# Substitutions in a nanobody against an HTH merR-type domain-containing protein

The target was an HTH merR-type domain-containing protein from Streptococcus anginosus.

Target sequence: MTEWKTLKEVAEELGISKDLVKYHRKNLDIFQIERENGVYRVSPSGVEEIRSHLRKESYDATFEEKVMRRLHMIENQQEVIYSLLLKVLNERK

Starting nanobody, numbered sequentially along the chain: EVQLVESGGGLVQAGGSLRLSCVASGIGAILISMAWYRQPPGNERDWVATISGRSITYADSVKGRFTVSRDNAKNTLYLQMNSLEPEDTATYYCWDELEKIWGQGTLVTVSS

Predicted complex (target, then binder):
């Protein structure tokens, strides 16, 4: 089984605070994070997504660059949601 | 009852390239969130890459060498593997994160 990690384990692996992990987890899609019995767990791709954002923010990204990255992530989440909705609608016929 | 079938594995020399395919079939098959994993001989299955929507993430060990793509018209997920190393030798599996199913795997052997 693929190893999913708690927010604490992600924080330890990436060497960052749990609060920073909580901040970045909000941009993960429904396939990268799950909540079970009050505990969040992050997939391997979710951990790498967070790691890549940390590297980019360490390189003096401007406010505009940070906003554009967040908008791109939101657009991707919308695309995922639209695709799931289309699947549901097609299965109803 | 979505089914995944990988293909394209084989023997290749180090430095070479190989393209793997994963064809999804069955009622309701869509490739919204898909991943590649690999299992080296005698080891556990390791995450390689994920594509979700248009967002693609790669494990550090394959960044810059492997490329994931998806052709929704053909319900096919691809893994282009370049600059192959003997350490890339493994059985490669595709994984559908929505349906939670594995393909049967395709063996890639990289000789030095």
């Amino acid at each position: 089984m693929t190893e999913w990690k708690t927010l604490k384990e992600v924080a330890e692996e990436l060497g960052i605070s749990k609060d920073l992990v909580k901040y970045h987890r909000k941009n993960l899609d429904i396939f990268q994070i799950e909540r079970e019995n009050g505990v969040y767990r992050v997939s391997p791709s979710g951990v790498e997504e967070i790691r890549s954002h940390l590297r980019k923010e360490s390189y003096d990204a401007t406010f505009e660059e940070k906003v554009m990255r967040r908008l791109h992530m939101i657009e991707n989440q919308q695309e995922v949601i639209y695709s799931l909705l289309l699947k549901v609608l097609n299965e109803r016929k | 009852e979505v089914q995944l079938v990988e293909s394209g594995g084989g023997l290749v020399q180090a430095g070479g390239s190989l393209r793997l395919s994963c064809v999804a079939s069955g009622i309701g098959a869509i490739l919204i969130s898909m991943a590649w994993y690999r299992q080296p001989p005698g080891n556990e299955r390791d995450w390689v890459a994920t594509i979700s929507g248009r967002s693609i993430t790669y494990a550090d060990s394959v960044k810059g060498r492997f490329t994931v793509s998806r052709d929704n018209a053909k319900n096919t997920l691809y893994l282009q593997m370049n600059s192959l190393e003997p350490e890339d030798t493994a059985t490669y599996y595709c994984w559908d994160e929505l349906e939670k199913i594995w393909g049967q795997g395709t063996l890639v052997t990289v000789s030095s």

All structures and binding effects described here were model predictions, and none was measured in an experiment.

## Mutant 1: E97F

The binder bearing E97F was predicted to engage the target less tightly than the starting design, which served as the first template. Glu97, in CDR3, had rested against Phe31 in a loop of the target. An aromatic partner for that ring was chemically plausible, but with phenylalanine no reliable binding arrangement emerged, so there were no new contacts to examine. Glu97 was kept.

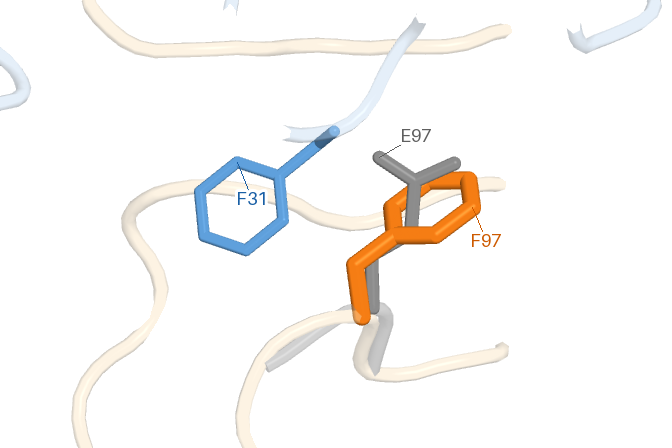
E97F overlaid on the template's pose beside target Phe31, with the old side chain in gray, the new one in orange and target residues in blue. In every panel, a dashed line is a polar contact in that particular model; the text counts only contacts that most of the models share.

## Mutant 2: I32H

With I32H in place, predicted binding was weaker than for the template. Ile32, in CDR1, had nestled against target Phe31, Val80 and Ser83, a largely nonpolar patch well suited to an aliphatic side chain. The histidine mutant could not be placed on the target with confidence. Its flat, polar ring was probably a poor match for that surface, and isoleucine stayed.

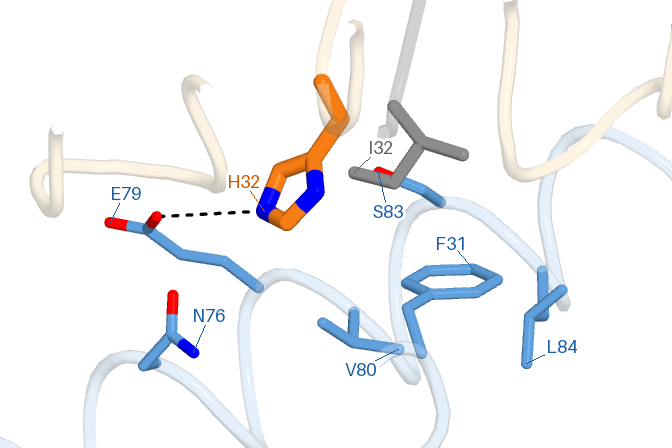
I32H with target Phe31, Val80, Ser83 and Leu84.

## Mutant 3: S55T

S55T left the computed stability of the complex essentially unchanged. Ser55, in CDR2, had formed a backbone hydrogen bond with target Asn76. Threonine preserved it and also hydrogen-bonded to Asn76 through its side chain. The lack of a clear gain may have reflected how little a polar contact adds when water can supply a similar one. The substitution was not carried forward.

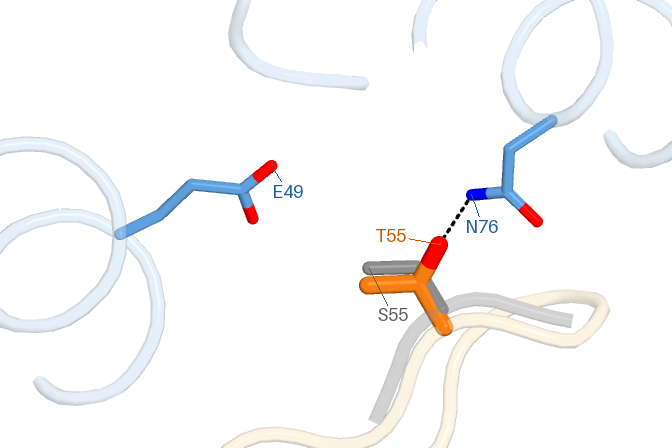
S55T with target Glu49 and Asn76.

## Mutant 4: G53P

In the model, G53P appeared to leave the binder worse at binding the target. Gly53, in CDR2, had only grazed Asn76, Glu79 and Val80 on a target helix, and the proline mutant had no dependable pose. Proline adds bulk, restricts the backbone and removes an amide hydrogen, any of which could have disturbed a turn lying so close to the helix. Glycine was retained.

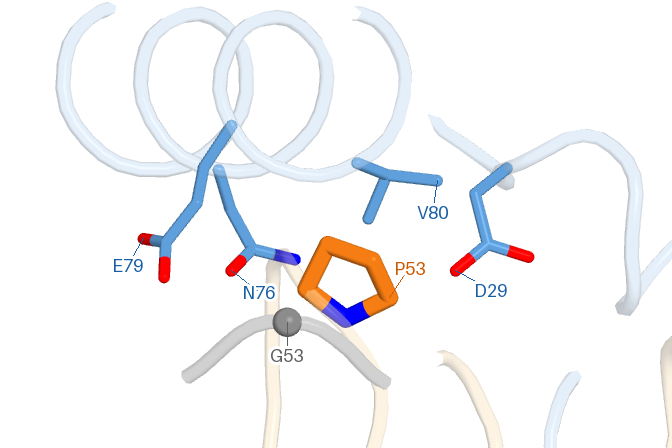
G53P overlaid on the template's pose, near target Asn76, Glu79 and Val80.

## Mutant 5: I30E

Next to the template, the I30E mutant was predicted to bind about equally well. Ile30, in CDR1, had leaned on target Lys87. Glutamate might have paired with that positive charge, but it formed no salt bridge and merely brushed Ser83 and Lys87. Binder Ile32 also lost its packing against target Val80. Neither loss seemed to matter much, and the template remained as it was.

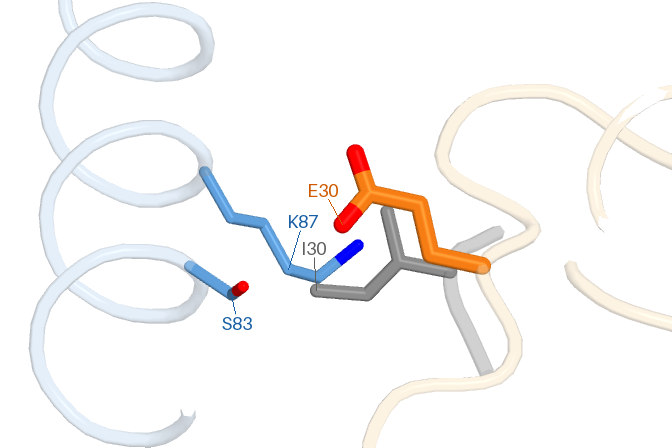
I30E with target Ser83 and Lys87.

## Mutant 6: T57V

T57V made the binder much stickier toward the target in the prediction. Thr57, in CDR2, had been in marginal contact with target Ser45 and Glu49, whereas valine packed against Ser45 and Glu48. The two side chains are nearly the same shape, with a methyl in valine replacing the hydroxyl of threonine. The methyl probably settled against this helix more readily, without the cost of stripping water from a hydroxyl. This mutant became the template.

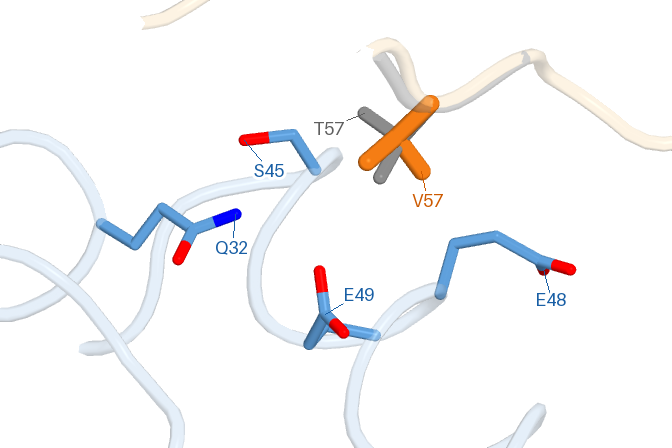
T57V with target Ser45, Glu48 and Glu49.

## Mutant 7: E97L

The binder bearing E97L was predicted to engage the target far less tightly than the new template. Glu97 in CDR3 had still been lying against target Phe31, and leucine there gave no trustworthy model of the complex. Since both an aromatic and an aliphatic replacement had now fared poorly, the charge or flexibility of glutamate may have mattered more than its packing contact suggested. The substitution was dropped.

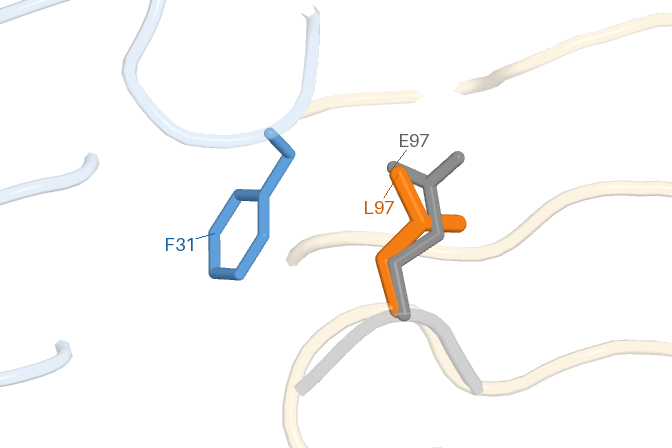
E97L overlaid on the template's pose, beside target Phe31.

## Mutant 8: G53N

With G53N in place, computed binding was much weaker than for the template. Gly53 of CDR2 had been just within reach of target Asn76 and Val80, and the asparagine mutant found no convincing placement. Asparagine tolerates many of the backbone angles that glycine adopts, so this result, together with that for proline, suggested there was little room for a side chain. Gly53 stayed.

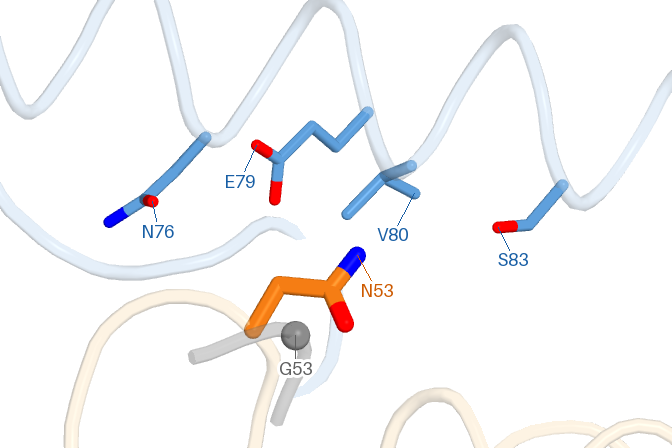
G53N with target Asn76, Glu79, Val80 and Ser83.

## Mutant 9: S33T

S33T strongly destabilized the modelled complex. Ser33, in CDR1, had sat against target Phe31, but with threonine the binder's position on the target became uncertain. Threonine keeps the hydroxyl and adds only a methyl branch, so crowding near the aromatic ring or within the binder's own loop was a plausible cause. Serine was kept.

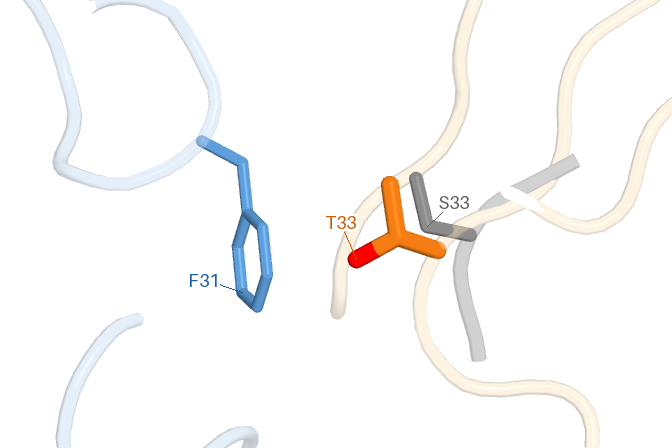
S33T beside target Phe31.

## Mutant 10: S55G

In the model, S55G appeared to leave the binder far worse at binding the target. In the current template, Ser55 of CDR2 had made only glancing contact with target Glu49 and Asn76, too little to explain so large a loss. No reliable pose was obtained with glycine. It may have made the loop too flexible, particularly with binder Gly53 close by. The mutant was set aside.

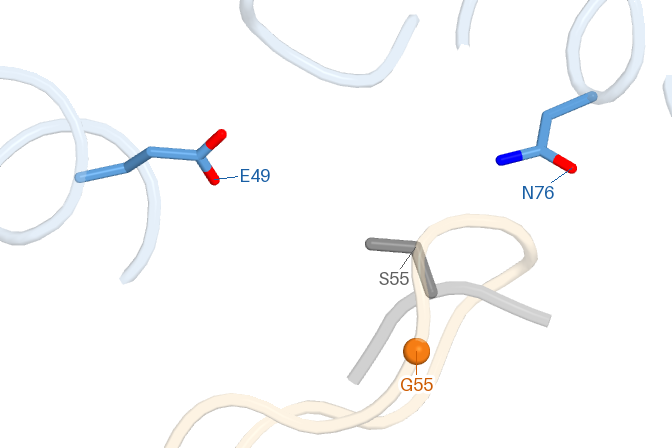
S55G with target Glu49 and Asn76.

## Mutant 11: S52W

Next to the template, the S52W mutant was predicted to bind much worse. Ser52, in CDR2, had hydrogen-bonded to Asp29 in the target loop and, through the backbone, to Asn76 on a target helix. Tryptophan yielded no credible arrangement of the two proteins. It removed the hydroxyl and probably could not fit where a small residue had bridged loop and helix. Ser52 was retained.

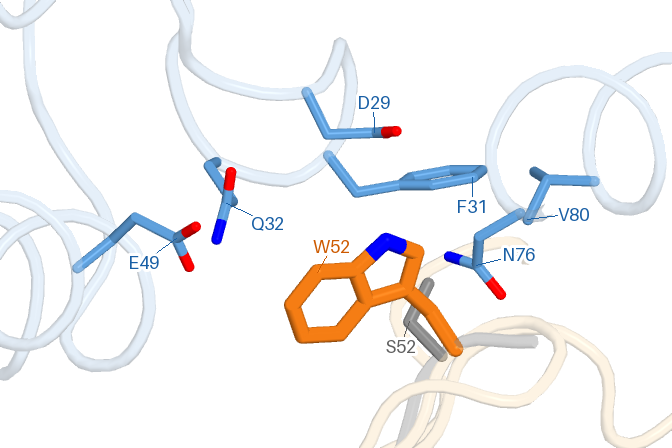
S52W with target Asp29, Phe31, Gln32 and Asn76.

## Mutant 12: S55H

S55H rendered the binder stickier toward the target in the prediction. Where Ser55 of CDR2 had only skimmed target Glu49 and Asn76, histidine hydrogen-bonded to Glu49, packed against Glu49 and Met73, and restored the backbone hydrogen bond to Asn76. Its ring offered a polar nitrogen for the carboxylate and a flat face for packing, and it probably benefited from a reach that serine and threonine lacked. This mutant, which also carried T57V, became the template.

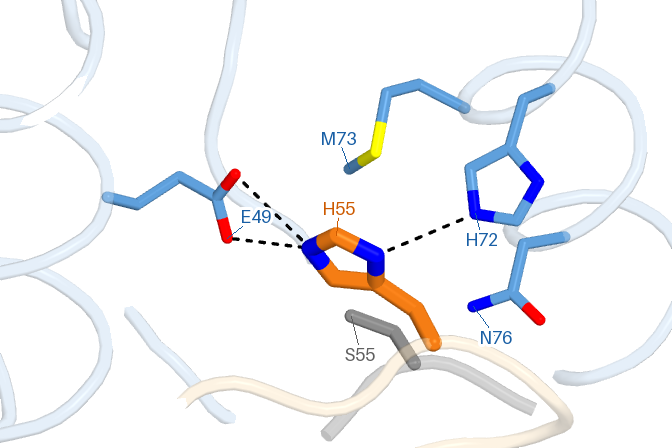
S55H with target Glu49, His72, Met73 and Asn76.

## Mutant 13: G28Y

The binder bearing G28Y was predicted to engage the target about as tightly as the template. Gly28, in CDR1, had made a backbone hydrogen bond to target Lys87. Tyrosine kept that bond and laid its side chain against Asn90 and Glu91, near the target's C-terminus. These polar residues at the rim of the site probably offered little reward for an aromatic ring. The substitution was not adopted.

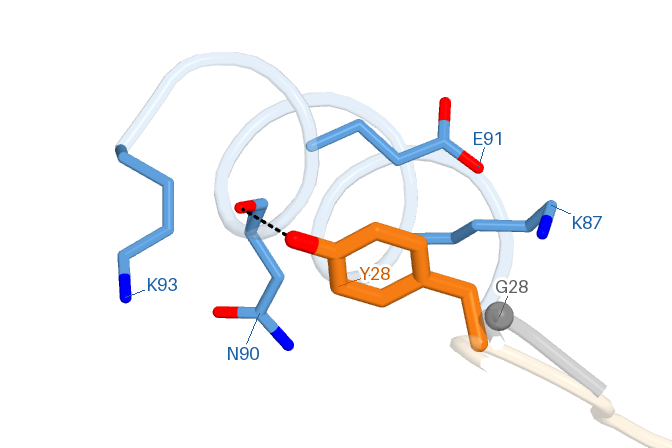
G28Y with target Lys87, Asn90 and Glu91.

## Mutant 14: E97W

With E97W in place, predicted binding was far weaker than for the template. The contact between Glu97 of CDR3 and target Phe31 gave way to a complex that could not be modelled with confidence. Size alone was an unlikely explanation, because the much smaller leucine had also done badly. All the replacements had exchanged a carboxylate for a hydrophobic group, although the contacts did not reveal why this mattered. Glutamate stayed.

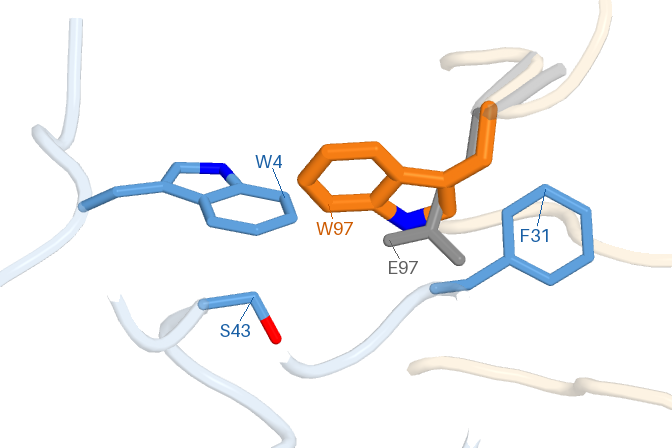
E97W overlaid on the template's pose, near target Trp4, Phe31 and Ser43.

## Mutant 15: R54H

R54H left the modelled complex about as stable as before. Arg54, in CDR2, had packed against target Glu79 and formed a salt bridge with it, while making a backbone hydrogen bond to Asn76. Histidine kept the backbone bond and met Glu79 with a hydrogen bond instead. A polar partner for this glutamate therefore seemed sufficient, even without a full positive charge. Arg54 remained in the template.

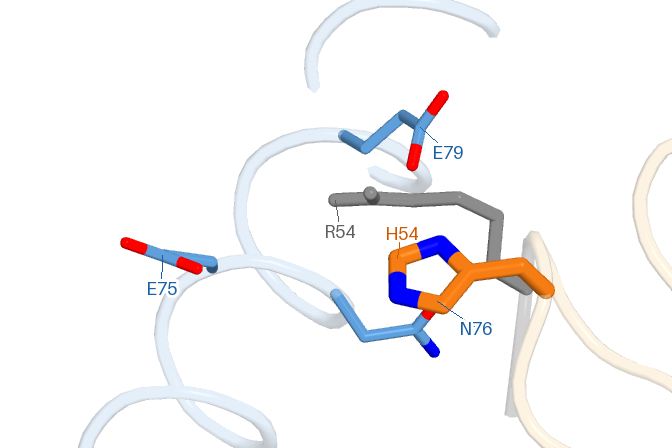
R54H with target Glu75, Asn76 and Glu79.

## Mutant 16: S33G

In the model, S33G appeared to leave the binder no better or worse at binding the target. Ser33 of CDR1 had packed against target Phe31, which glycine scarcely reached, and binder Leu98 lost its packing on the same ring. Taken with the threonine result, this suggested that position 33 needed to be small but did not need a hydroxyl. The template was unchanged.

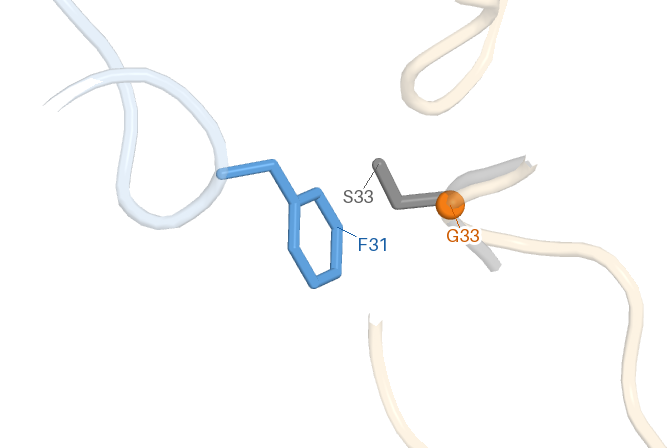
S33G beside target Phe31.

## Mutant 17: T50L

Next to the template, the T50L mutant was predicted to bind far worse. Thr50, in CDR2, had rested on target Ser45, and no well-supported pose was found with leucine. The longer side chain may have crowded the helix, or the hydroxyl and branching of threonine may have helped to shape the binder locally. Thr50 was kept.

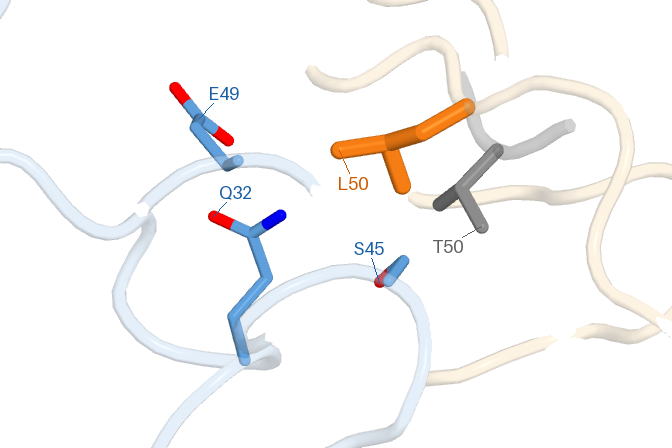
T50L with target Gln32, Ser45 and Glu49.

## The final design

The best design overall carried T57V and S55H, both in CDR2. It was predicted to bind far better than the starting nanobody, and its interface was modelled with confidence.

Final sequence: EVQLVESGGGLVQAGGSLRLSCVASGIGAILISMAWYRQPPGNERDWVATISGRHIVYADSVKGRFTVSRDNAKNTLYLQMNSLEPEDTATYYCWDELEKIWGQGTLVTVSS

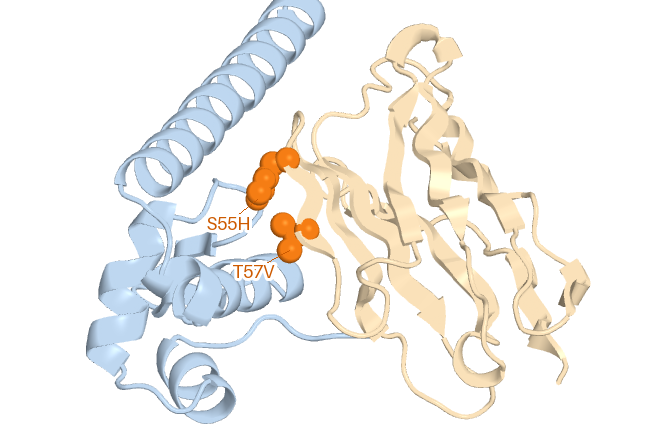
The whole final complex, with the target in pale blue, the binder in pale orange and the S55H and T57V side chains as orange spheres.

## What the target wanted from a binder

The predictions favored a CDR2 fitted closely to the target's helices. At binder position 57 they preferred a compact nonpolar side chain, valine, which packed on target Glu48 in the final design. At position 55 they preferred histidine, which reached target Glu49 and Met73. Binder Ser52 linked target Asp29 and Asn76, Gly53 seemed to need its lack of a side chain, and Thr50 rested on target Ser45. Either arginine or histidine served at position 54, opposite target Glu79.

Around target Phe31, the predictions favored aliphatic Ile32, a very small residue at position 33 and glutamate at position 97. Binder positions 28 and 30, near target Lys87, tolerated the changes tried without gaining from them. Other binder contacts were never tested by substitution, including Leu98 on target Phe31, Leu84 and Lys87, framework Trp47 on Pro44, Ser45 and Glu48, and the salt bridges from Glu99 to Lys87 and from Lys63 to Glu48.

The predictions argued against added bulk at binder positions 33, 50, 52 and 53, histidine at 32, glycine at 55, and hydrophobic replacements for Glu97. The computed gains came where a CDR2 side chain had only skimmed the target and its replacement made closer contact.